Biochemist: The target is a DUF4280 domain-containing protein, with this sequence: MMGYLLDSGATVLCAHGGQAQAASPNPRVKAGGQPITTQPTPHTISGCPFMTGTNPMPCVTATWTSASMRVKAGGQPVLMMDSQATCAPNGTPVNITVTQVRVKAQ

The starting minibinder is: SNSMRIFLEYVNENEETIMTVTAVFSKREVLARFRTKDGRIIRVRITPDGLEEIDSDDDLSPENREAFRMLAEVMAGLARENYAPVMQ

Predicted starting complex, target first:
Amino acid sequence: MMGYLLDSGATVLCAHGGQAQAASPNPRVKAGGQPITTQPTPHTISGCPFMTGTNPMPCVTATWTSASMRVKAGGQPVLMMDSQATCAPNGTPVNITVTQVRVKAQ
Amino acid sequence: SNSMRIFLEYVNENEETIMTVTAVFSKREVLARFRTKDGRIIRVRITPDGLEEIDSDDDLSPENREAFRMLAEVMAGLARENYAPVMQ
């Protein structure tokens, strides 16, 4: 399966509209001048407004559960636009809506 | 070990393939073959000491040159991060 590489400039949102960014990206691999991301790097989510009743329960981090099966950077599978992640603590999935649209990988 | 074989693709804004690269990572080197839409091949060898273009990239169209630049940027990073160790 071919998918666009997920770069650090991508738009990644939790299902509640919180914005996710790679917490500590350190790949030296770039696509279009932007670092790509790899599976072990969590995304930190800000601005999630989710509440259970009156109690805030926002998405705080996203942990990736799928990545490229073939392409690795430093032994770490690279993330692609079809990669899946789950937010903590509320279990919400994320949506990748924008990434670079030139380089695809298997 | 870091043995892997990869395939990358560069597409234009209409999702048409402009260039592909196949690469084989070994302990001593990364061998990458960039292929244009019309079948031209540019081979590149990447070692810890640097990157060598085995075939000339002269006369690439602007579109092919941009594709080559972007794919080569990714390949150089992957080789630096992922390729097999060199024993010399």

Structural biologist: Every structure and outcome we discuss is a computed prediction, and none comes from an experiment.

Biochemist: What does R5→W do in the binder's first strand?

Structural biologist: The arginine only grazes target R70. The mutant ranks worse than the starting sequence, which remains the working design. It cannot be placed reliably on the target, so there are no contacts to explain the loss.

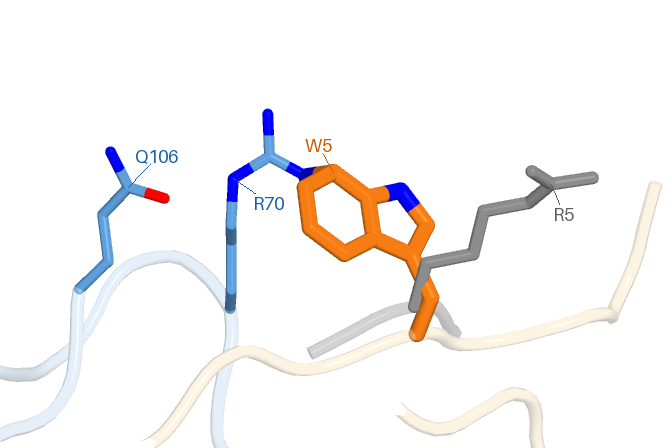
R5→W near target R70 and Q106, with the old side chain gray, the new one orange and target residues blue. These views use one predicted model apiece and draw its polar contacts as dashes; some don't hold up in repeat predictions, and the text doesn't count them.

Biochemist: And I6→M, next door?

Structural biologist: The isoleucine rests against target V71. With methionine the ranking hardly moves, so isoleucine stays. Methionine touches V71 and also reaches target K72, suggesting that either hydrophobic side chain serves here.

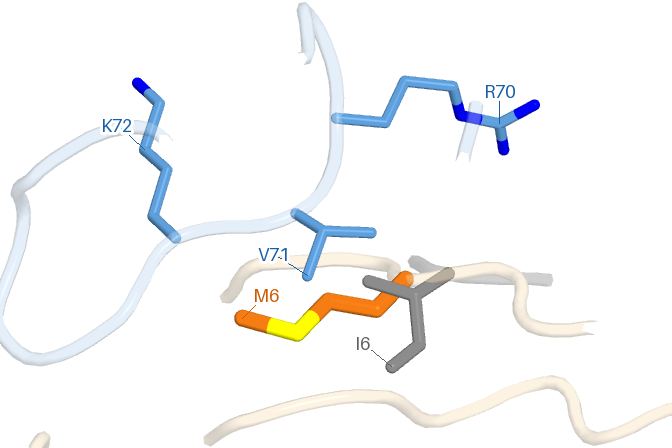
I6→M beside target R70, V71 and K72.

Biochemist: What about E13→F together with E73→Y?

Structural biologist: Binder E13, in a loop, brushes target R102. Binder E73, on the helix, lies against target K30 and hydrogen-bonds to the backbone of target G32 and G33. This mutant is a far poorer predicted binder, with no dependable pose. Losing a carboxylate suited to accepting backbone hydrogen bonds may matter, but the two changes cannot be separated.

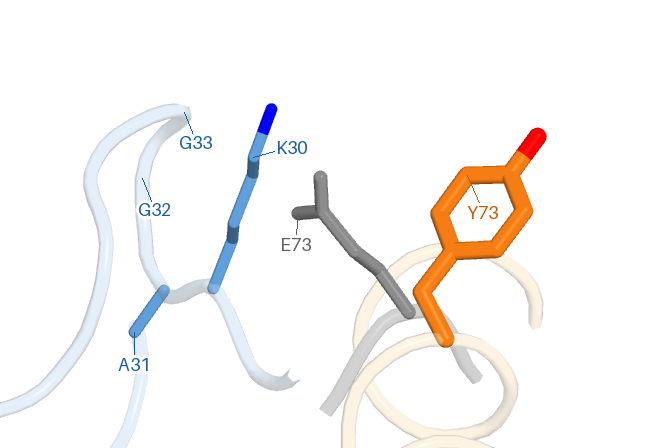
E73→Y with target K30, A31, G32 and G33.

Biochemist: How does the charge reversal E81→K fare?

Structural biologist: That glutamate sits farther along the helix, against target R28 and A73. Lysine underperforms in silico, and the binder's placement becomes uncertain. A positive charge beside the target's arginine is a plausible cause.

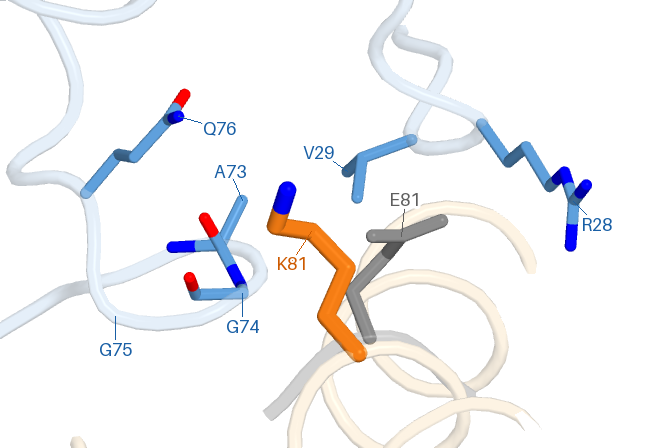
E81→K overlaid on the working design's pose, near target R28, V29 and A73.

Biochemist: What happens with E73→P?

Structural biologist: This replaces the glutamate that engages target K30, G32 and G33. The modelled interaction gets weaker, and no trustworthy pose emerges. Proline's side chain cannot make those hydrogen bonds, and it tends to disrupt helices, so either effect could contribute.

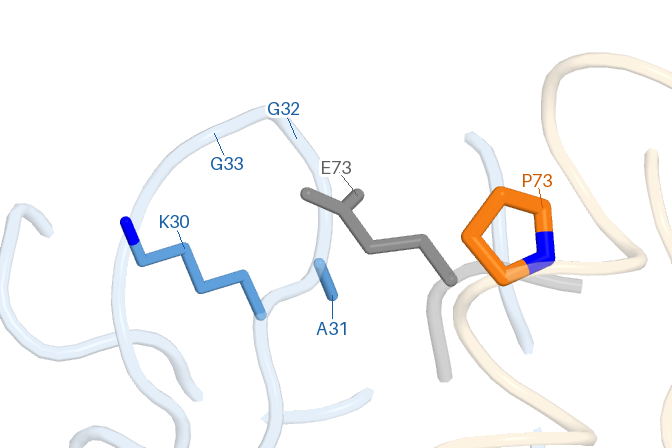
E73→P beside the target loop from K30 to G33.

Biochemist: And N82→H, also on the helix?

Structural biologist: The asparagine has no persistent contact with the target in the starting model. Histidine is inferior by the score. The complex is too uncertain to interpret, leaving the reason open.

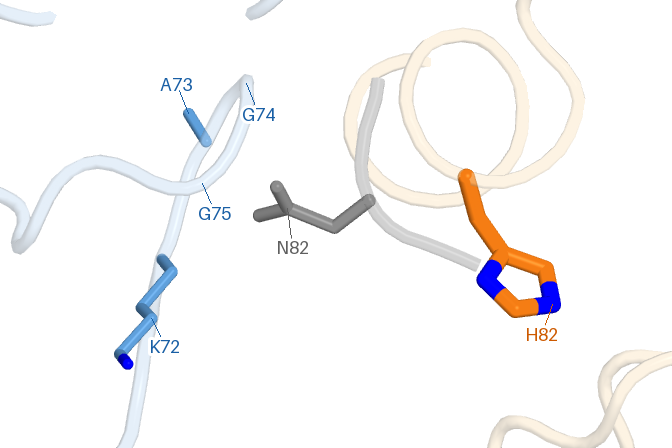
N82→H near target K72, A73, G74 and G75.

Biochemist: What do the loop changes E13→D and E15→F do together?

Structural biologist: Binder E13 and E15 make only glancing contact with target R102 and Y4, respectively. The mutant ranks about level, and neither change is kept. The aspartate forms a salt bridge with R102, and the phenylalanine meets target V101. Attractive-looking contacts need not bring a net gain, perhaps because ordering a loop and shedding water have costs.

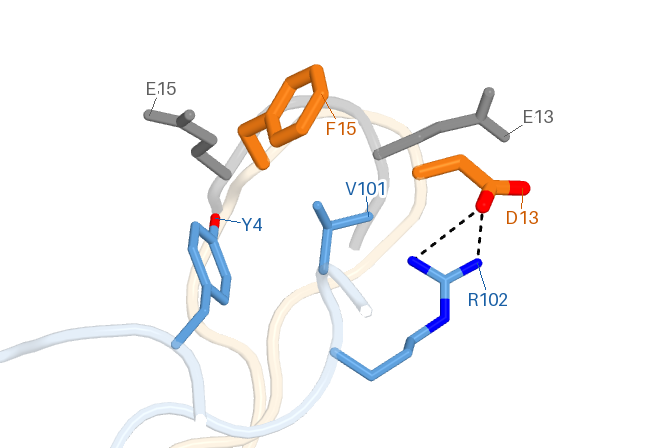
E13→D and E15→F with target Y4, V101 and R102.

Biochemist: How about E73→N with G77→E?

Structural biologist: Both are on the helix, where E73 holds the backbone of target G32 and G33, and G77 skims target R28 and V29. The pair ranks far worse and yields no reliable pose. Asparagine is shorter than glutamate and uncharged, while a side chain at binder position 77 might crowd the target. Either could be responsible.

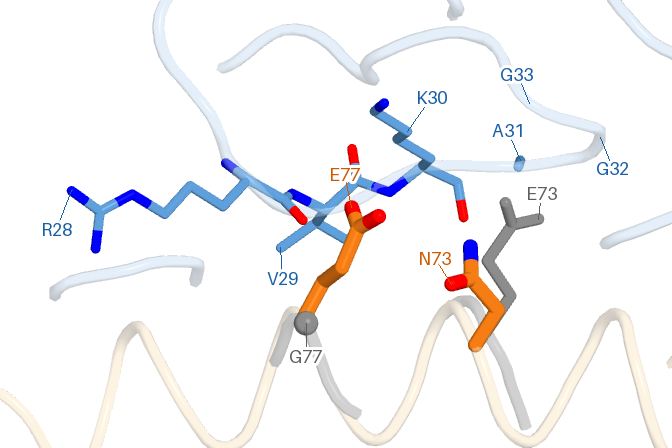
E73→N and G77→E overlaid on the working design's pose, alongside target R28 through G33.

Biochemist: Back on the first strand, what does L8→H do?

Structural biologist: The leucine sits against target A105. With histidine, the modelled interaction gets much stronger, and this mutant becomes the working design. The ring keeps A105 and adds target V71. Elsewhere, binder M4 gains contact with target V71, binder E73 with target G32, and binder E81 with target V29. That suggests a snugger fit across strand and helix, at least in this sequence.

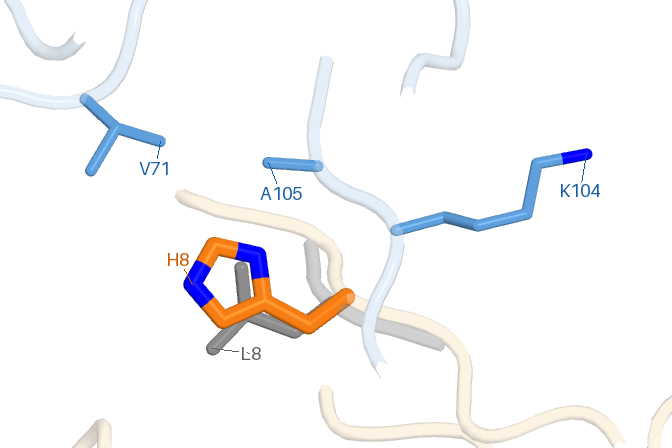
L8→H among target V71, K104 and A105.

Biochemist: What about adding E9→V and E53→P?

Structural biologist: Binder E9, in the first strand, touches target M2 and shares a backbone hydrogen bond with target K104. Binder E53, in the fifth strand, has no lasting target contact. The result is essentially a tie, so neither change carries forward. Valine preserves both interactions, as one might expect when the hydrogen bond uses only main-chain atoms. The proline stays out of contact, and binder V74 loses touch with target V103.

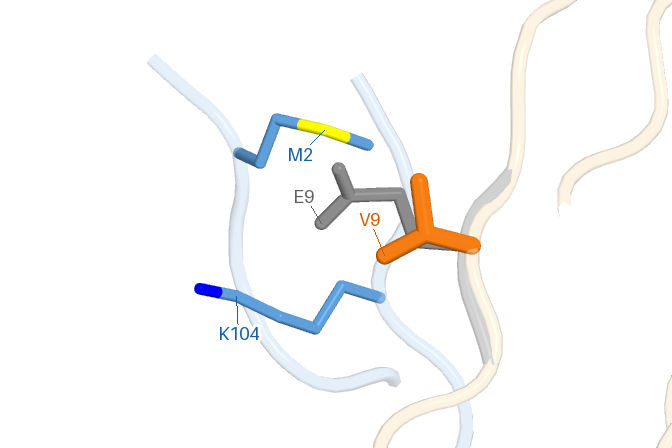
E9→V beside target M2 and K104.

Biochemist: And F7→Y with E9→D?

Structural biologist: Binder F7, on that same first strand, leans on target M2 and Q106, while E9 meets M2 and the backbone of target K104. This mutant performs about equally in silico, and the working design stands. Both replacements retain the old contacts, which fits their conservative chemistry. Binder R80 also comes close to the similarly charged target R28.

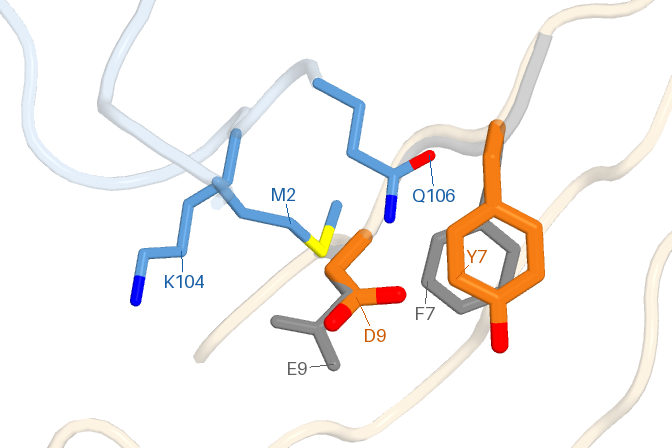
F7→Y and E9→D with target M2, K104 and Q106.

Biochemist: What happens when H8→L is combined with E9→V?

Structural biologist: The histidine contacts target V71 and A105, and the glutamate contacts target M2 and the K104 backbone. This mutant outperforms the working design in silico by a wide margin and replaces it. Leucine touches just A105, and valine keeps the glutamate's contacts. Binder E73 picks up target A31, while binder F7 loses target Q106.

Because leucine is the original residue, this mutant differs from the start only by E9→V, which isolates that change as the source of the gain over the start. Valine favors strands and may suit the nonpolar target M2 better than a carboxylate does. Yet it brings no gain alongside binder H8 and P53, so its benefit appears to depend on context, in a way the contacts don't explain.

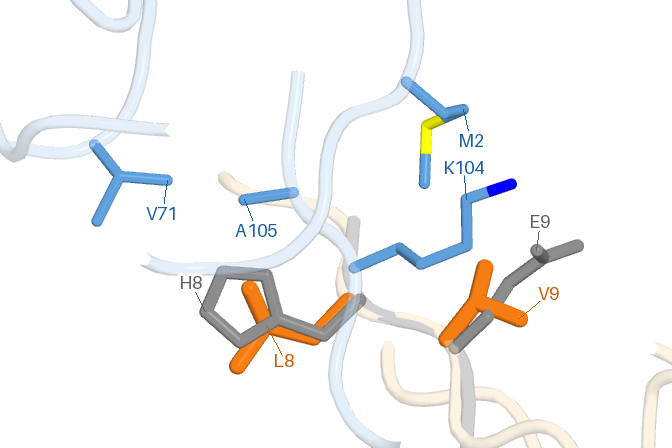
H8→L and E9→V with target M2, V71, K104 and A105.

Biochemist: How does V11→D fare, farther along the strand?

Structural biologist: The valine nestles against target Y4 and R102, pairing its backbone with that of R102. Aspartate is far inferior by the score and is dropped. It keeps the backbone bond and even adds a hydrogen bond to Y4 and a salt bridge with target K104, though binder E73 loses its packing against target A31 and G32. The new polar bonds probably fail to repay the loss of a nonpolar, strand-favoring side chain.

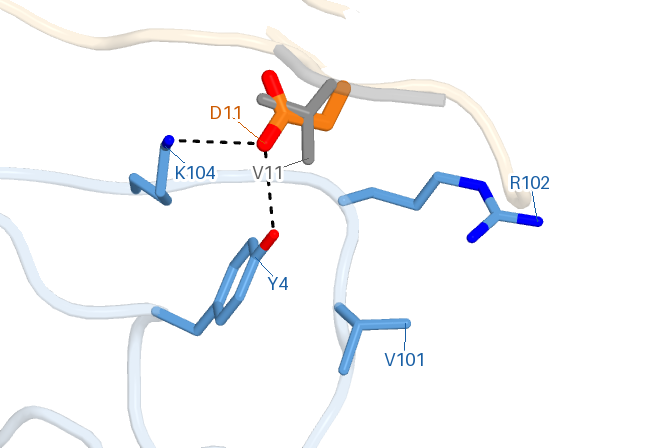
V11→D among target Y4, V101, R102 and K104.

Biochemist: What does F7→I do?

Structural biologist: In the working design, the phenylalanine rests on target M2. The modelled interaction is about as strong with isoleucine, so phenylalanine stays. Isoleucine only brushes target M2, K104, A105 and Q106, while binder V9 gains packing against K104. The aromatic ring seems dispensable.

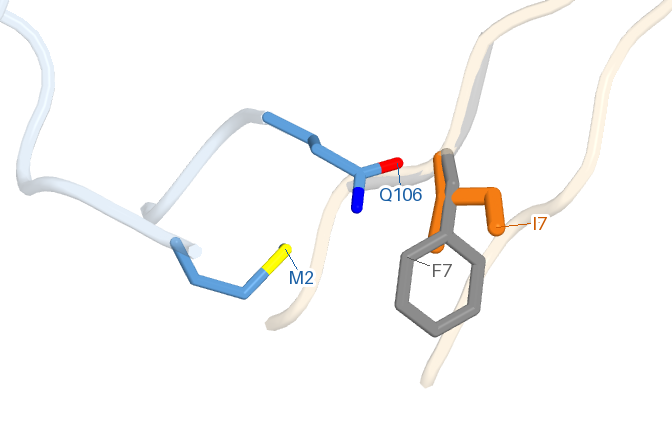
F7→I near target M2 and Q106.

Biochemist: And E73→W, on the helix?

Structural biologist: The glutamate now fits against target K30, A31 and G32, with hydrogen bonds to the backbone of G32 and G33. The tryptophan mutant is a poorer predicted binder and is not kept. Its ring contacts only G33, and those hydrogen bonds disappear. Binder M70 also loses target V103, and binder V74 loses target L5. The bulky ring likely cannot replace the carboxylate and disturbs nearby packing, consistent with every mutant that replaces this glutamate ranking worse.

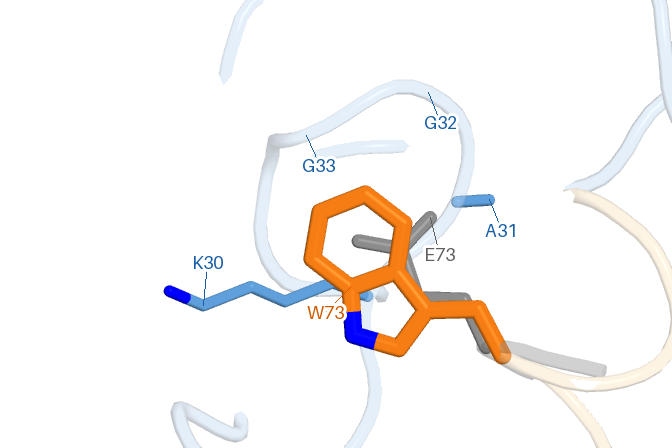
E73→W with target K30, A31, G32 and G33.

Biochemist: What about F7→D together with V9→E?

Structural biologist: Both strand residues lie against target M2, and V9 also bonds to the backbone of target K104. The mutant underperforms heavily in silico, leaving the working design in place. The glutamate keeps valine's contacts and adds packing against K104, and the aspartate forms a salt bridge with target R70. Binder Y10 and E13 gain polar interactions with target R102, but binder E73 loses packing against target A31 and G32. Two acids beside a methionine may be a poor match. Undoing the valine could account for much of the loss, so the aspartate's share is unknown.

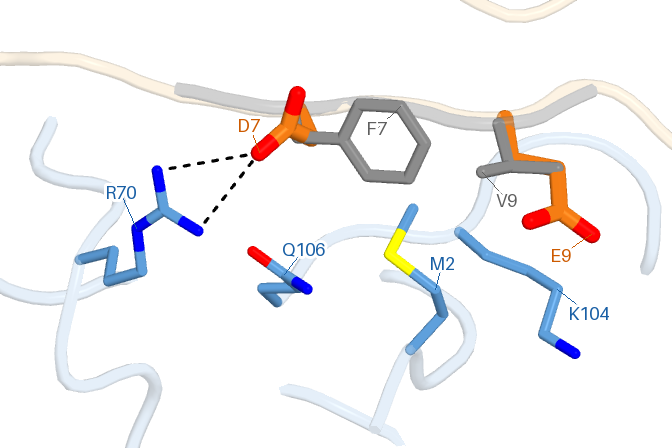
F7→D and V9→E with target M2, R70, K104 and Q106.

Biochemist: Which design ranks best overall?

Structural biologist: The one carrying only E9→V, a far better predicted binder than the start, with a confidently modelled interface: SNSMRIFLVYVNENEETIMTVTAVFSKREVLARFRTKDGRIIRVRITPDGLEEIDSDDDLSPENREAFRMLAEVMAGLARENYAPVMQ

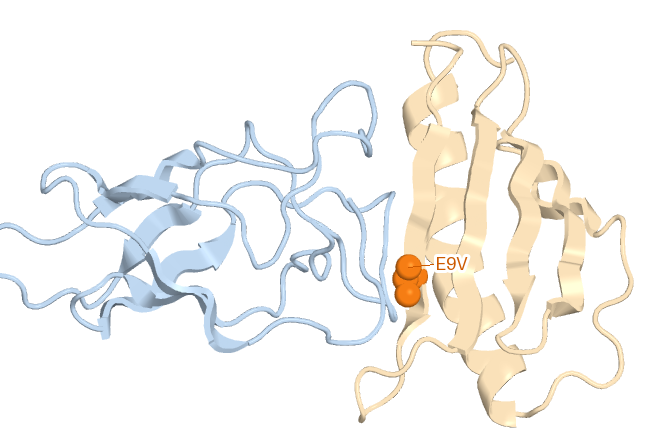
The whole final complex, with the target pale blue, the binder pale orange and the E9→V side chain as orange spheres.

Biochemist: So what does this target want from a binder?

Structural biologist: The predictions favor a strand and a helix working together against the target's loops. The strand pairs its backbone with target K104 and R102 through binder positions 9 and 11. Valine is favored at both, facing target M2 and Y4, with leucine at binder position 8 against target A105. Binder position 6 accepts isoleucine or methionine beside target V71, and position 7 tolerates aromatic or aliphatic side chains.

On the helix, they favor glutamate at 73 to bond with the backbone of target G32 and G33, and glutamate at 81, which forms a salt bridge with target R28 in the final model. There, binder N82 also hydrogen-bonds to the backbone of target K72 and G74. Binder M70, L71, V74 and L78 cover a nonpolar patch including target L5, V29, V71 and V103, although no mutant tests them.

The predictions argue against replacing binder E73, against aspartate at 11 or paired acids at 7 and 9, and against tryptophan at 5, lysine at 81 or histidine at 82. Along the strand, they favor preserving backbone pairing and nonpolar packing over adding salt bridges.